Interviewer: The target is a YbjN domain-containing protein from Coprothermobacter: MVTPGIINEYLRILNLQFQFNGFQWDIPFHQDNVEINLVLTLSRDFLRFEVPLMAEEKVSSELLNQLFEMNYRIAMAKFAMADDGMVRLVCDFPTVNMSFEEFQVSMQIVVSAAFDFIPQIRAIKAKPIGFEIPKNPKNQIM

The starting design is a 67-residue minibinder: MTITPEQFERLLRVLKRLLLREGPPLEQAEDGFNIFVRYVMQQVEPEERAEARRIAREVLEALRRAA

The two are predicted to dock like this:
């Protein structure tokens, strides 16, 4: 059974700084002048990994459509709009038989995805509405 | 913070297992694998990265065959 004490031990083995408030862990990561906060929430059956990205009111219809399209392409994680009005990158991993190595890899899946997609999301917000050059021009028909 | 090529391989083998268990289409699984490798490669000493890249290619090919 995965417990908060086990999660604390895994984070210490990985030499990660974190804060635990009794129900959530906050784990900061930094890469290439990008900072993220990884949030862990432990339930009975799942460990939820989340990276908050931006407030909902800052999301244009164009960005929403592109986040939806990105969900089709992302392995294991997804963009979601939470009840609190935040857009997050989310992944749930089963707790049953979760080893240290599975915890480590699960965390690195989410963190690596966040660092890969944040620059792309920022580029979308910077583009003028109504014009975009497709990355695969032959699939532009429609 | 620093991992050996053997530790790198173990992480990639776990990643492969998780990707096959979750069942994304192969293109998405490959993209996720490559994103992960780019991130974790930074934890490998520069002089070991040629070996790590060879390992990553082998595990990626194993993922393709199993998918």

Where do they meet?

Designer: The binder's first two helices lie against a target helix running from Glu101 to Asp116, and also reach the target's Gln31, Tyr72, Arg73 and Met76. All structures and binding effects here are computed, not measured. Each mutant is compared with the template, the best design so far.

Interviewer: Is binding lost with Gln28Asn, in the binder's second helix?

Designer: Yes, predicted binding declines sharply. Gln28 hydrogen-bonds to the backbone of target Tyr72 and rests against Tyr72 and Arg73. The shorter asparagine yields no reliable binding pose, so its contacts are unknown.

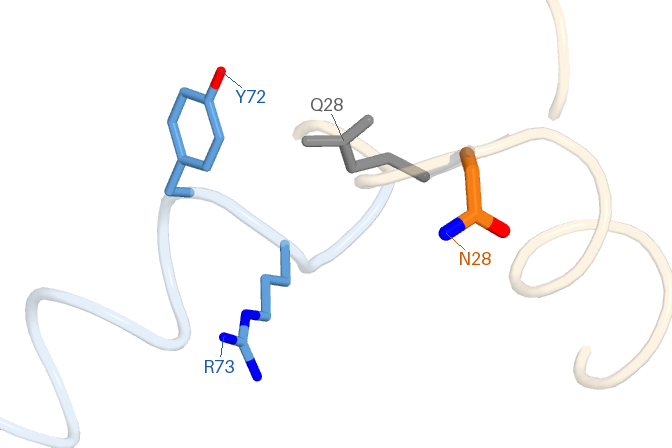
Gln28Asn overlaid on the template's pose near target Tyr72 and Arg73, with the old side chain gray, the new one orange and target residues blue. Each close-up shows one of several predicted models, with close polar atoms joined by dashes; a bond that most other predictions lack is treated as absent in the text.

Interviewer: Is binding preserved in the Arg38Tyr mutant, further along that helix?

Designer: No, it's predicted to fall. Arginine forms a salt bridge with target Asp116, while tyrosine finds no stable partner. The binder's neighboring Tyr39 also trades target Val111 for Asp116, a disturbance that may matter.

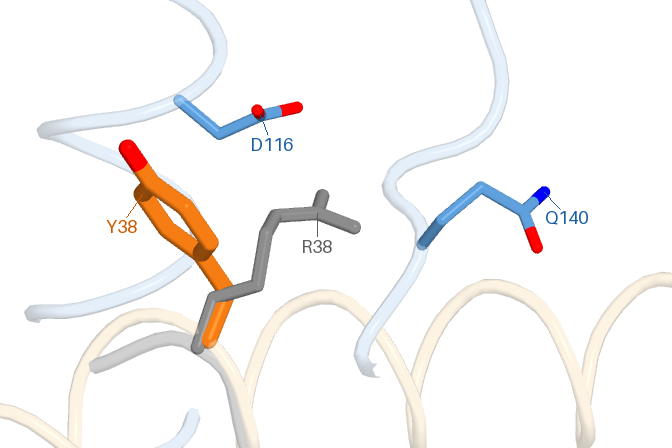
Arg38Tyr with target Asp116 and Gln140.

Interviewer: Would Ile35Phe be worth keeping?

Designer: No, modelled binding declines steeply. The ring keeps this second-helix position's contacts with target Ser112 and Asp116 and adds Ala113. But binder Glu22 loses target Met76 and binder Tyr39 loses target Gln31, suggesting that the bulk shifts the fit.

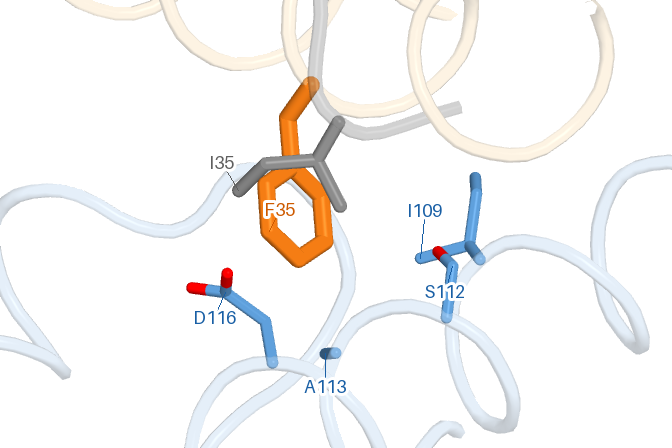
Ile35Phe with target Ser112, Ala113 and Asp116.

Interviewer: If Glu22Lys were made in the first helix, would binding suffer?

Designer: Yes, it's expected to. Both side chains lie against target Met76, so the contacts don't explain the cost of reversing the charge.

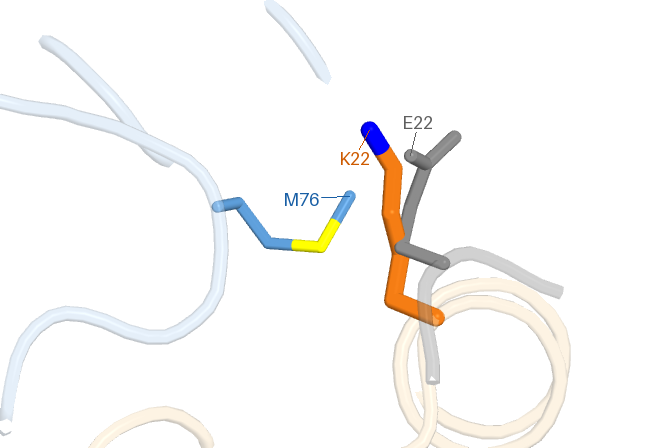
Glu22Lys beside target Met76.

Interviewer: Is binding lost with Tyr39Arg?

Designer: Yes, the predicted loss is large. From the second helix, tyrosine covers target Gln31, Val111, Ser112 and Phe115. Arginine gains a hydrogen bond to Gln31 and a salt bridge to Asp116 but gives up Val111, and binder Arg21 loses its bridge to target Glu102. Polar links seem a poor substitute for the ring's packing.

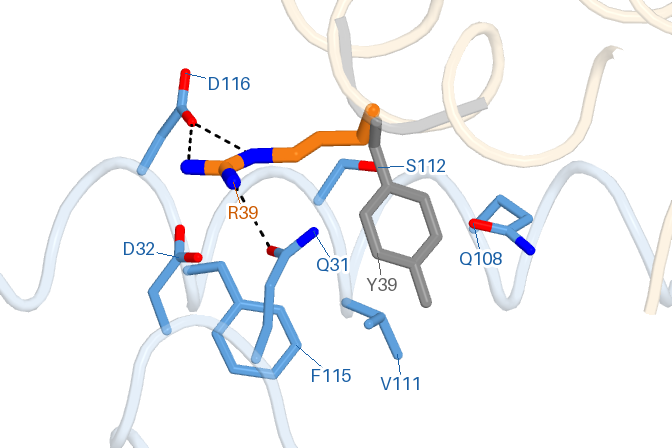
Tyr39Arg with target Gln31, Val111, Ser112, Phe115 and Asp116.

Interviewer: Is binding preserved with Leu15Phe, in the first helix?

Designer: No, computed binding is reduced. Either residue touches target Val105 and Ile109, but binder Gln42 loses its hydrogen bond to target Gln31. The larger side chain may alter how the binder sits.

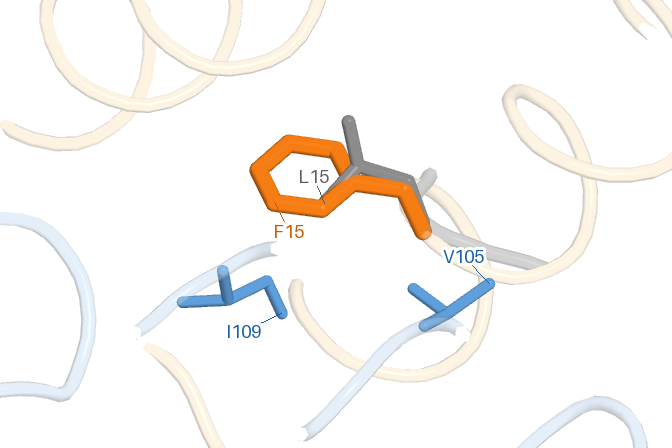
Leu15Phe against target Val105 and Ile109.

Interviewer: Would Leu11Lys, a turn earlier, be worth adopting?

Designer: No, predicted binding drops greatly, and no dependable complex emerges. Leucine rests on target Gln104 and Val105, where partly burying a positive charge is probably costly.

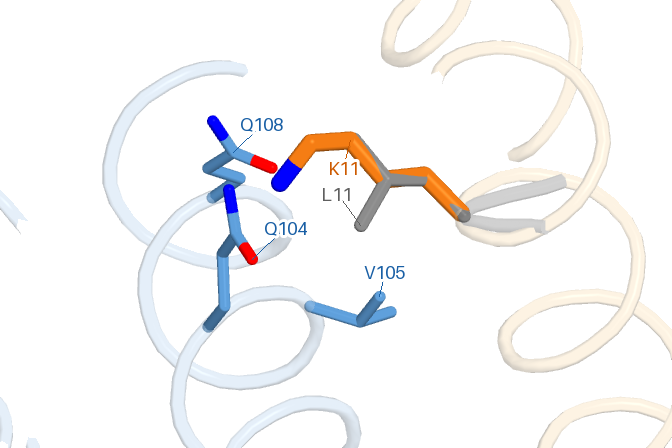
Leu11Lys overlaid on the template's pose near target Gln104, Val105 and Gln108.

Interviewer: Would binding suffer with Leu15Phe + Tyr39Arg?

Designer: Yes, severely in the prediction, and the binder can't be placed with confidence. Each mutation is unfavorable alone, and together they alter the residues covering both target Ile109 and Phe115.

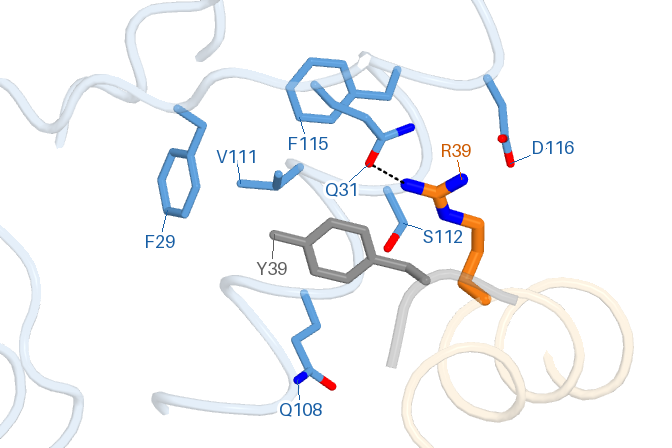
Tyr39Arg in the double mutant, with target Gln31, Val111, Phe115 and Asp116.

Interviewer: Is binding lost with Leu18Met, in the first helix?

Designer: No, a gain is predicted, and this becomes the template. Leucine touches target Met76, Glu102 and Val105; methionine exchanges Glu102 for Phe93. Its longer, flexible chain plausibly suits that hydrophobic patch. Elsewhere, binder Met1 picks up target Leu14, while binder Arg17 loses its salt bridge to Glu102.

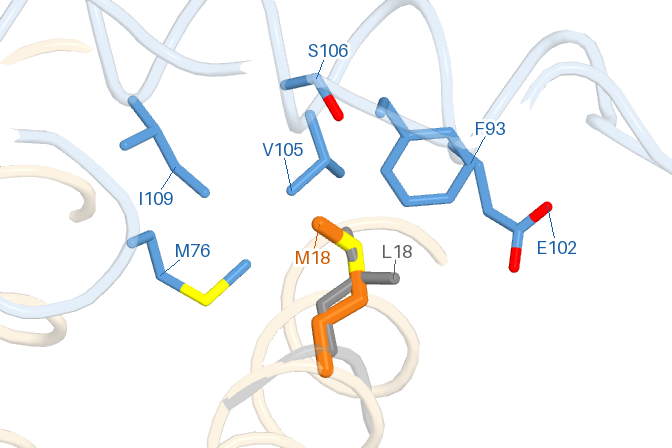
Leu18Met with target Met76, Phe93, Glu102 and Val105.

Interviewer: On this template, is binding preserved with Ile35Phe?

Designer: No, it's again predicted to fall sharply. The ring keeps target Asp116 but trades Ser112 for Phe117, and binder Tyr39 loses target Val111 and Phe115. On both templates, bulk here appears to unsettle Tyr39, one turn away.

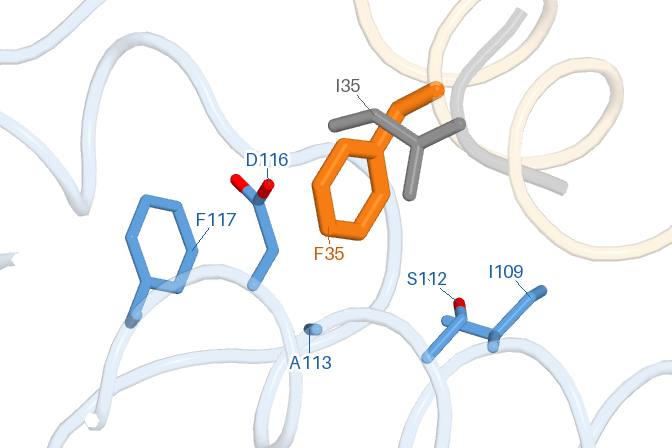
Ile35Phe with target Ser112, Asp116 and Phe117.

Interviewer: Would Met1Trp, on the binder's opening loop, be worth keeping?

Designer: No, modelled binding declines. Tryptophan meets target Leu14 just as methionine does, so the contacts offer no explanation.

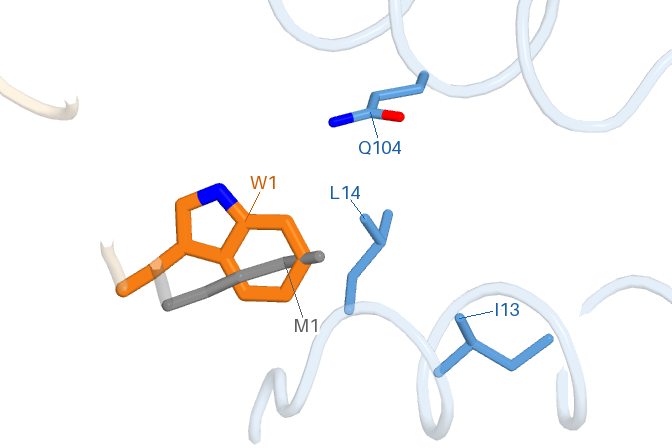
Met1Trp with target Ile13, Leu14 and Gln104.

Interviewer: If Leu11Phe + Phe36Tyr were made, would binding suffer?

Designer: Yes, a large loss is expected, with no trustworthy pose. Binder Leu11 contacts target Gln104 and Val105, and Phe36, on the second helix, covers target Val105, Gln108 and Ile109. Extra bulk or a buried hydroxyl could be responsible, but the pair doesn't separate them.

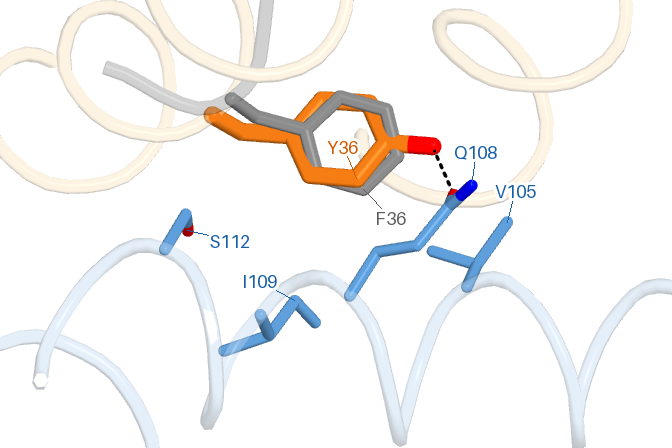
Phe36Tyr in the double mutant, with target Val105, Gln108 and Ile109.

Interviewer: Is binding lost with Arg10Asn + Leu15Trp, both in the first helix?

Designer: Yes, computed binding falls steeply and the binder's placement is uncertain. Asparagine removes the charge that pairs with target Glu101, and tryptophan may crowd target Val105 and Ile109. Neither can be blamed individually.

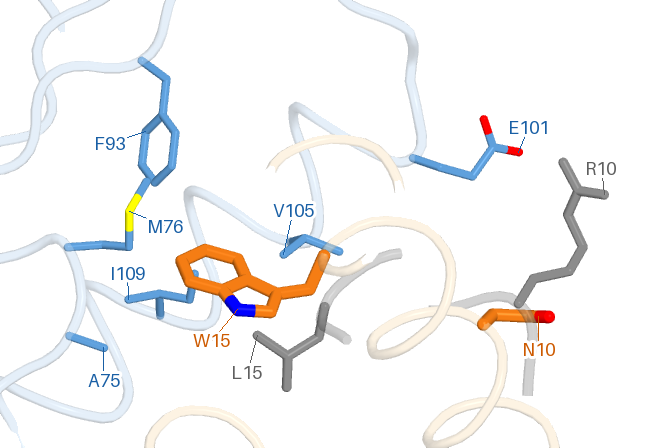
Arg10Asn + Leu15Trp with target Met76, Glu101, Val105 and Ile109.

Interviewer: Is binding preserved in the Phe36Leu mutant?

Designer: No, it's predicted to be much weaker. Leucine retains target Gln108 but loses Val105 and Ile109, and binder Val40 comes away from Gln108. It is still hydrophobic, but probably too small to fill the ring's space.

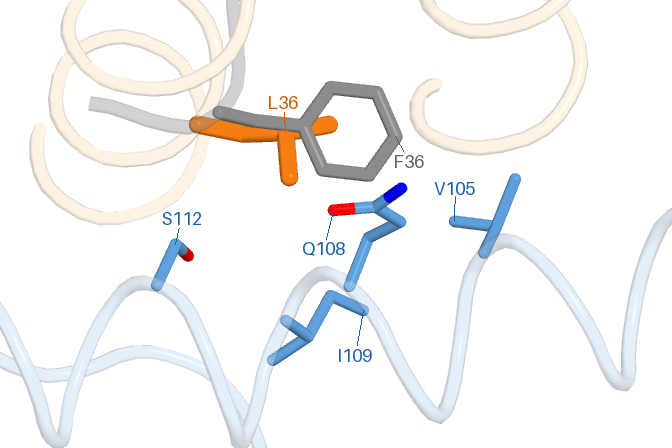
Phe36Leu with target Val105, Gln108 and Ile109.

Interviewer: Would Gln28Asn + Gly32Gln, both in the second helix, be worth adopting?

Designer: Yes, predicted binding improves, and both join Leu18Met in the template. Binder Gly32 has no lasting contact, whereas glutamine reaches Ala75 in a target loop. Binder Asn28 stays against target Arg73 without the hydrogen bond to Tyr72, and binder Met18 loses target Met76. Since Gln28Asn alone fares badly on the starting design, the new glutamine may be compensating, though no mutant isolates it.

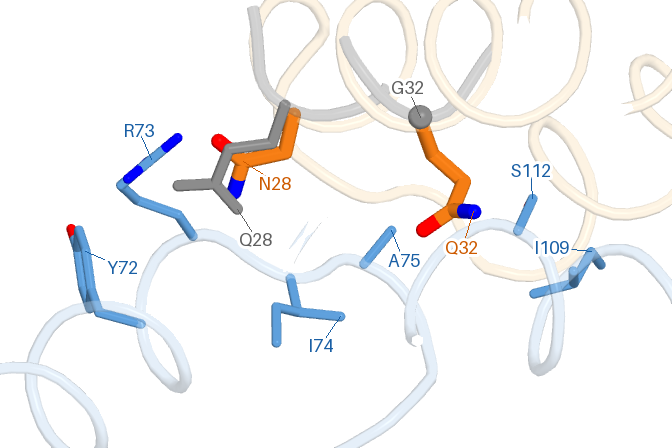
Gln28Asn + Gly32Gln with target Tyr72, Arg73 and Ala75.

Interviewer: Would binding suffer with Leu11Gln?

Designer: No, it's actually expected to improve, so the template takes this too. Glutamine keeps leucine's contacts with target Gln104 and Val105, and binder Tyr39 gains target Gln108. A neutral amide may suit this partly polar spot where lysine's charge does not.

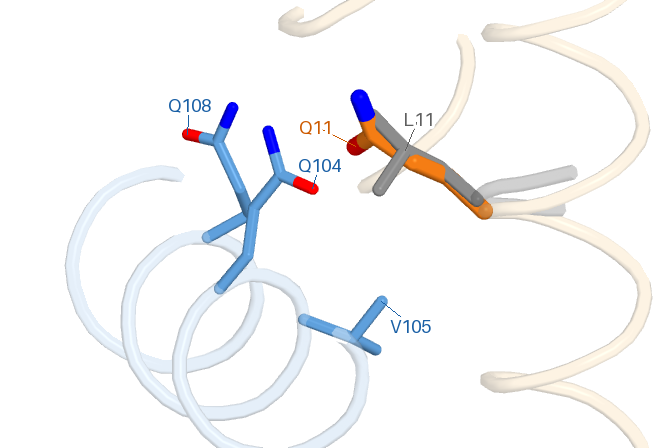
Leu11Gln with target Gln104, Val105 and Gln108.

Interviewer: Is binding lost with Phe36Leu on this template?

Designer: Yes, the modelled decline is again large. Leucine holds target Gln108 and Ile109 but misses Val105. Binder Gln11 gains a hydrogen bond to Gln108, while binder Tyr39 and Val40 both lose touch with it. The ring seems to support the packing around it.

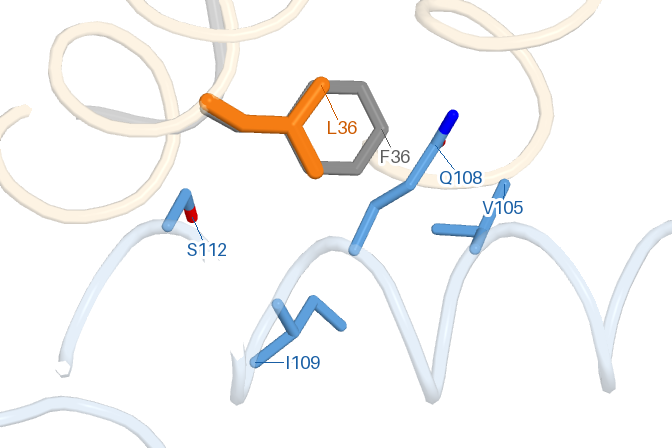
Phe36Leu with target Val105, Gln108, Ile109 and Ser112.

Interviewer: Is binding preserved with Arg38Asn?

Designer: Yes, essentially preserved in the prediction, and the template keeps arginine. The salt bridge to target Asp116 disappears with nothing replacing it, so it apparently contributes little. The cost of tyrosine here probably has another source.

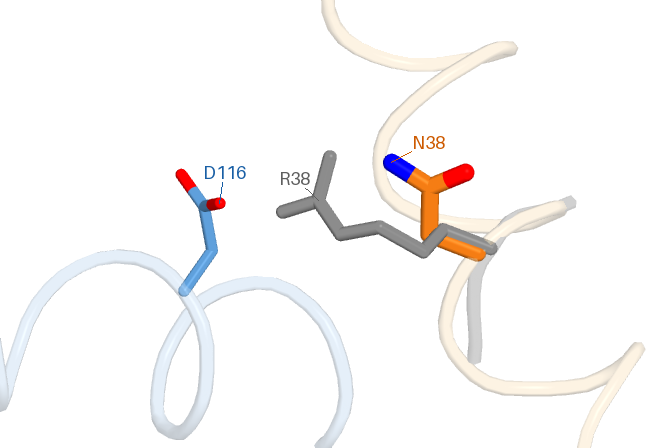
Arg38Asn near target Asp116.

Interviewer: Would Leu15Pro be worth keeping?

Designer: No, predicted binding drops sharply, leaving no credible pose. Proline lacks the backbone hydrogen that a helix needs, so it likely distorts the first helix as well as removing leucine from target Val105 and Ile109.

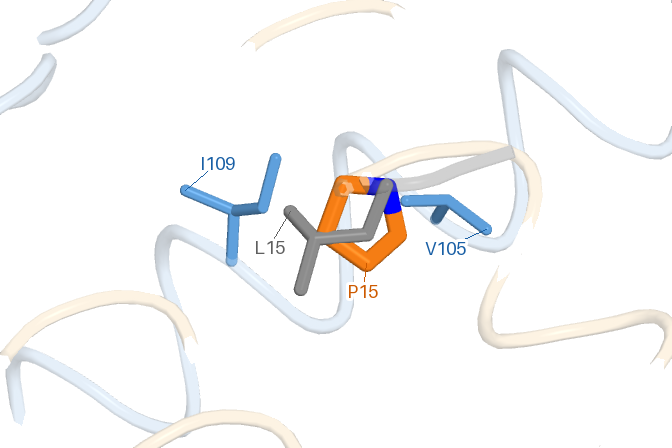
Leu15Pro overlaid on the template's pose near target Val105 and Ile109.

Interviewer: Which design comes out best overall?

Designer: The one carrying Leu11Gln + Leu18Met + Gln28Asn + Gly32Gln, which is predicted to bind far better than the start: MTITPEQFERQLRVLKRMLLREGPPLENAEDQFNIFVRYVMQQVEPEERAEARRIAREVLEALRRAA

Its interface is modelled with confidence. In this structure binder Asn28 does hydrogen-bond to the backbone of target Tyr72, and binder Arg17 pairs with target Glu102 again, so neither earlier loss is permanent.

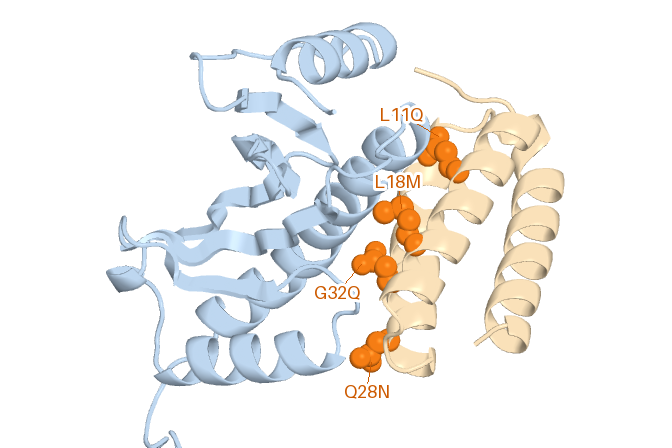
The final complex, with the target pale blue, the binder pale orange and side chains that differ from the start as orange spheres.

Interviewer: What does this target want from a binder?

Designer: The predictions favor closely sized packing along the target helix: binder Leu15 and Phe36 over Val105 and Ile109, binder Ile35 against Ser112, and binder Tyr39 over Val111 and Phe115. Around that core, they favor flexible methionine at binder position 18, reaching target Phe93, neutral glutamine at 11, and asparagine at 28 together with glutamine at 32, beside target Arg73 and Ala75. The salt bridge from binder position 38 looks optional.

On the binder, they argue against introducing aromatic rings at 1, 15, 35 or 38, lysine at 11 or 22, or proline at 15, and against exchanging the ring at 36 for leucine or the one at 39 for arginine.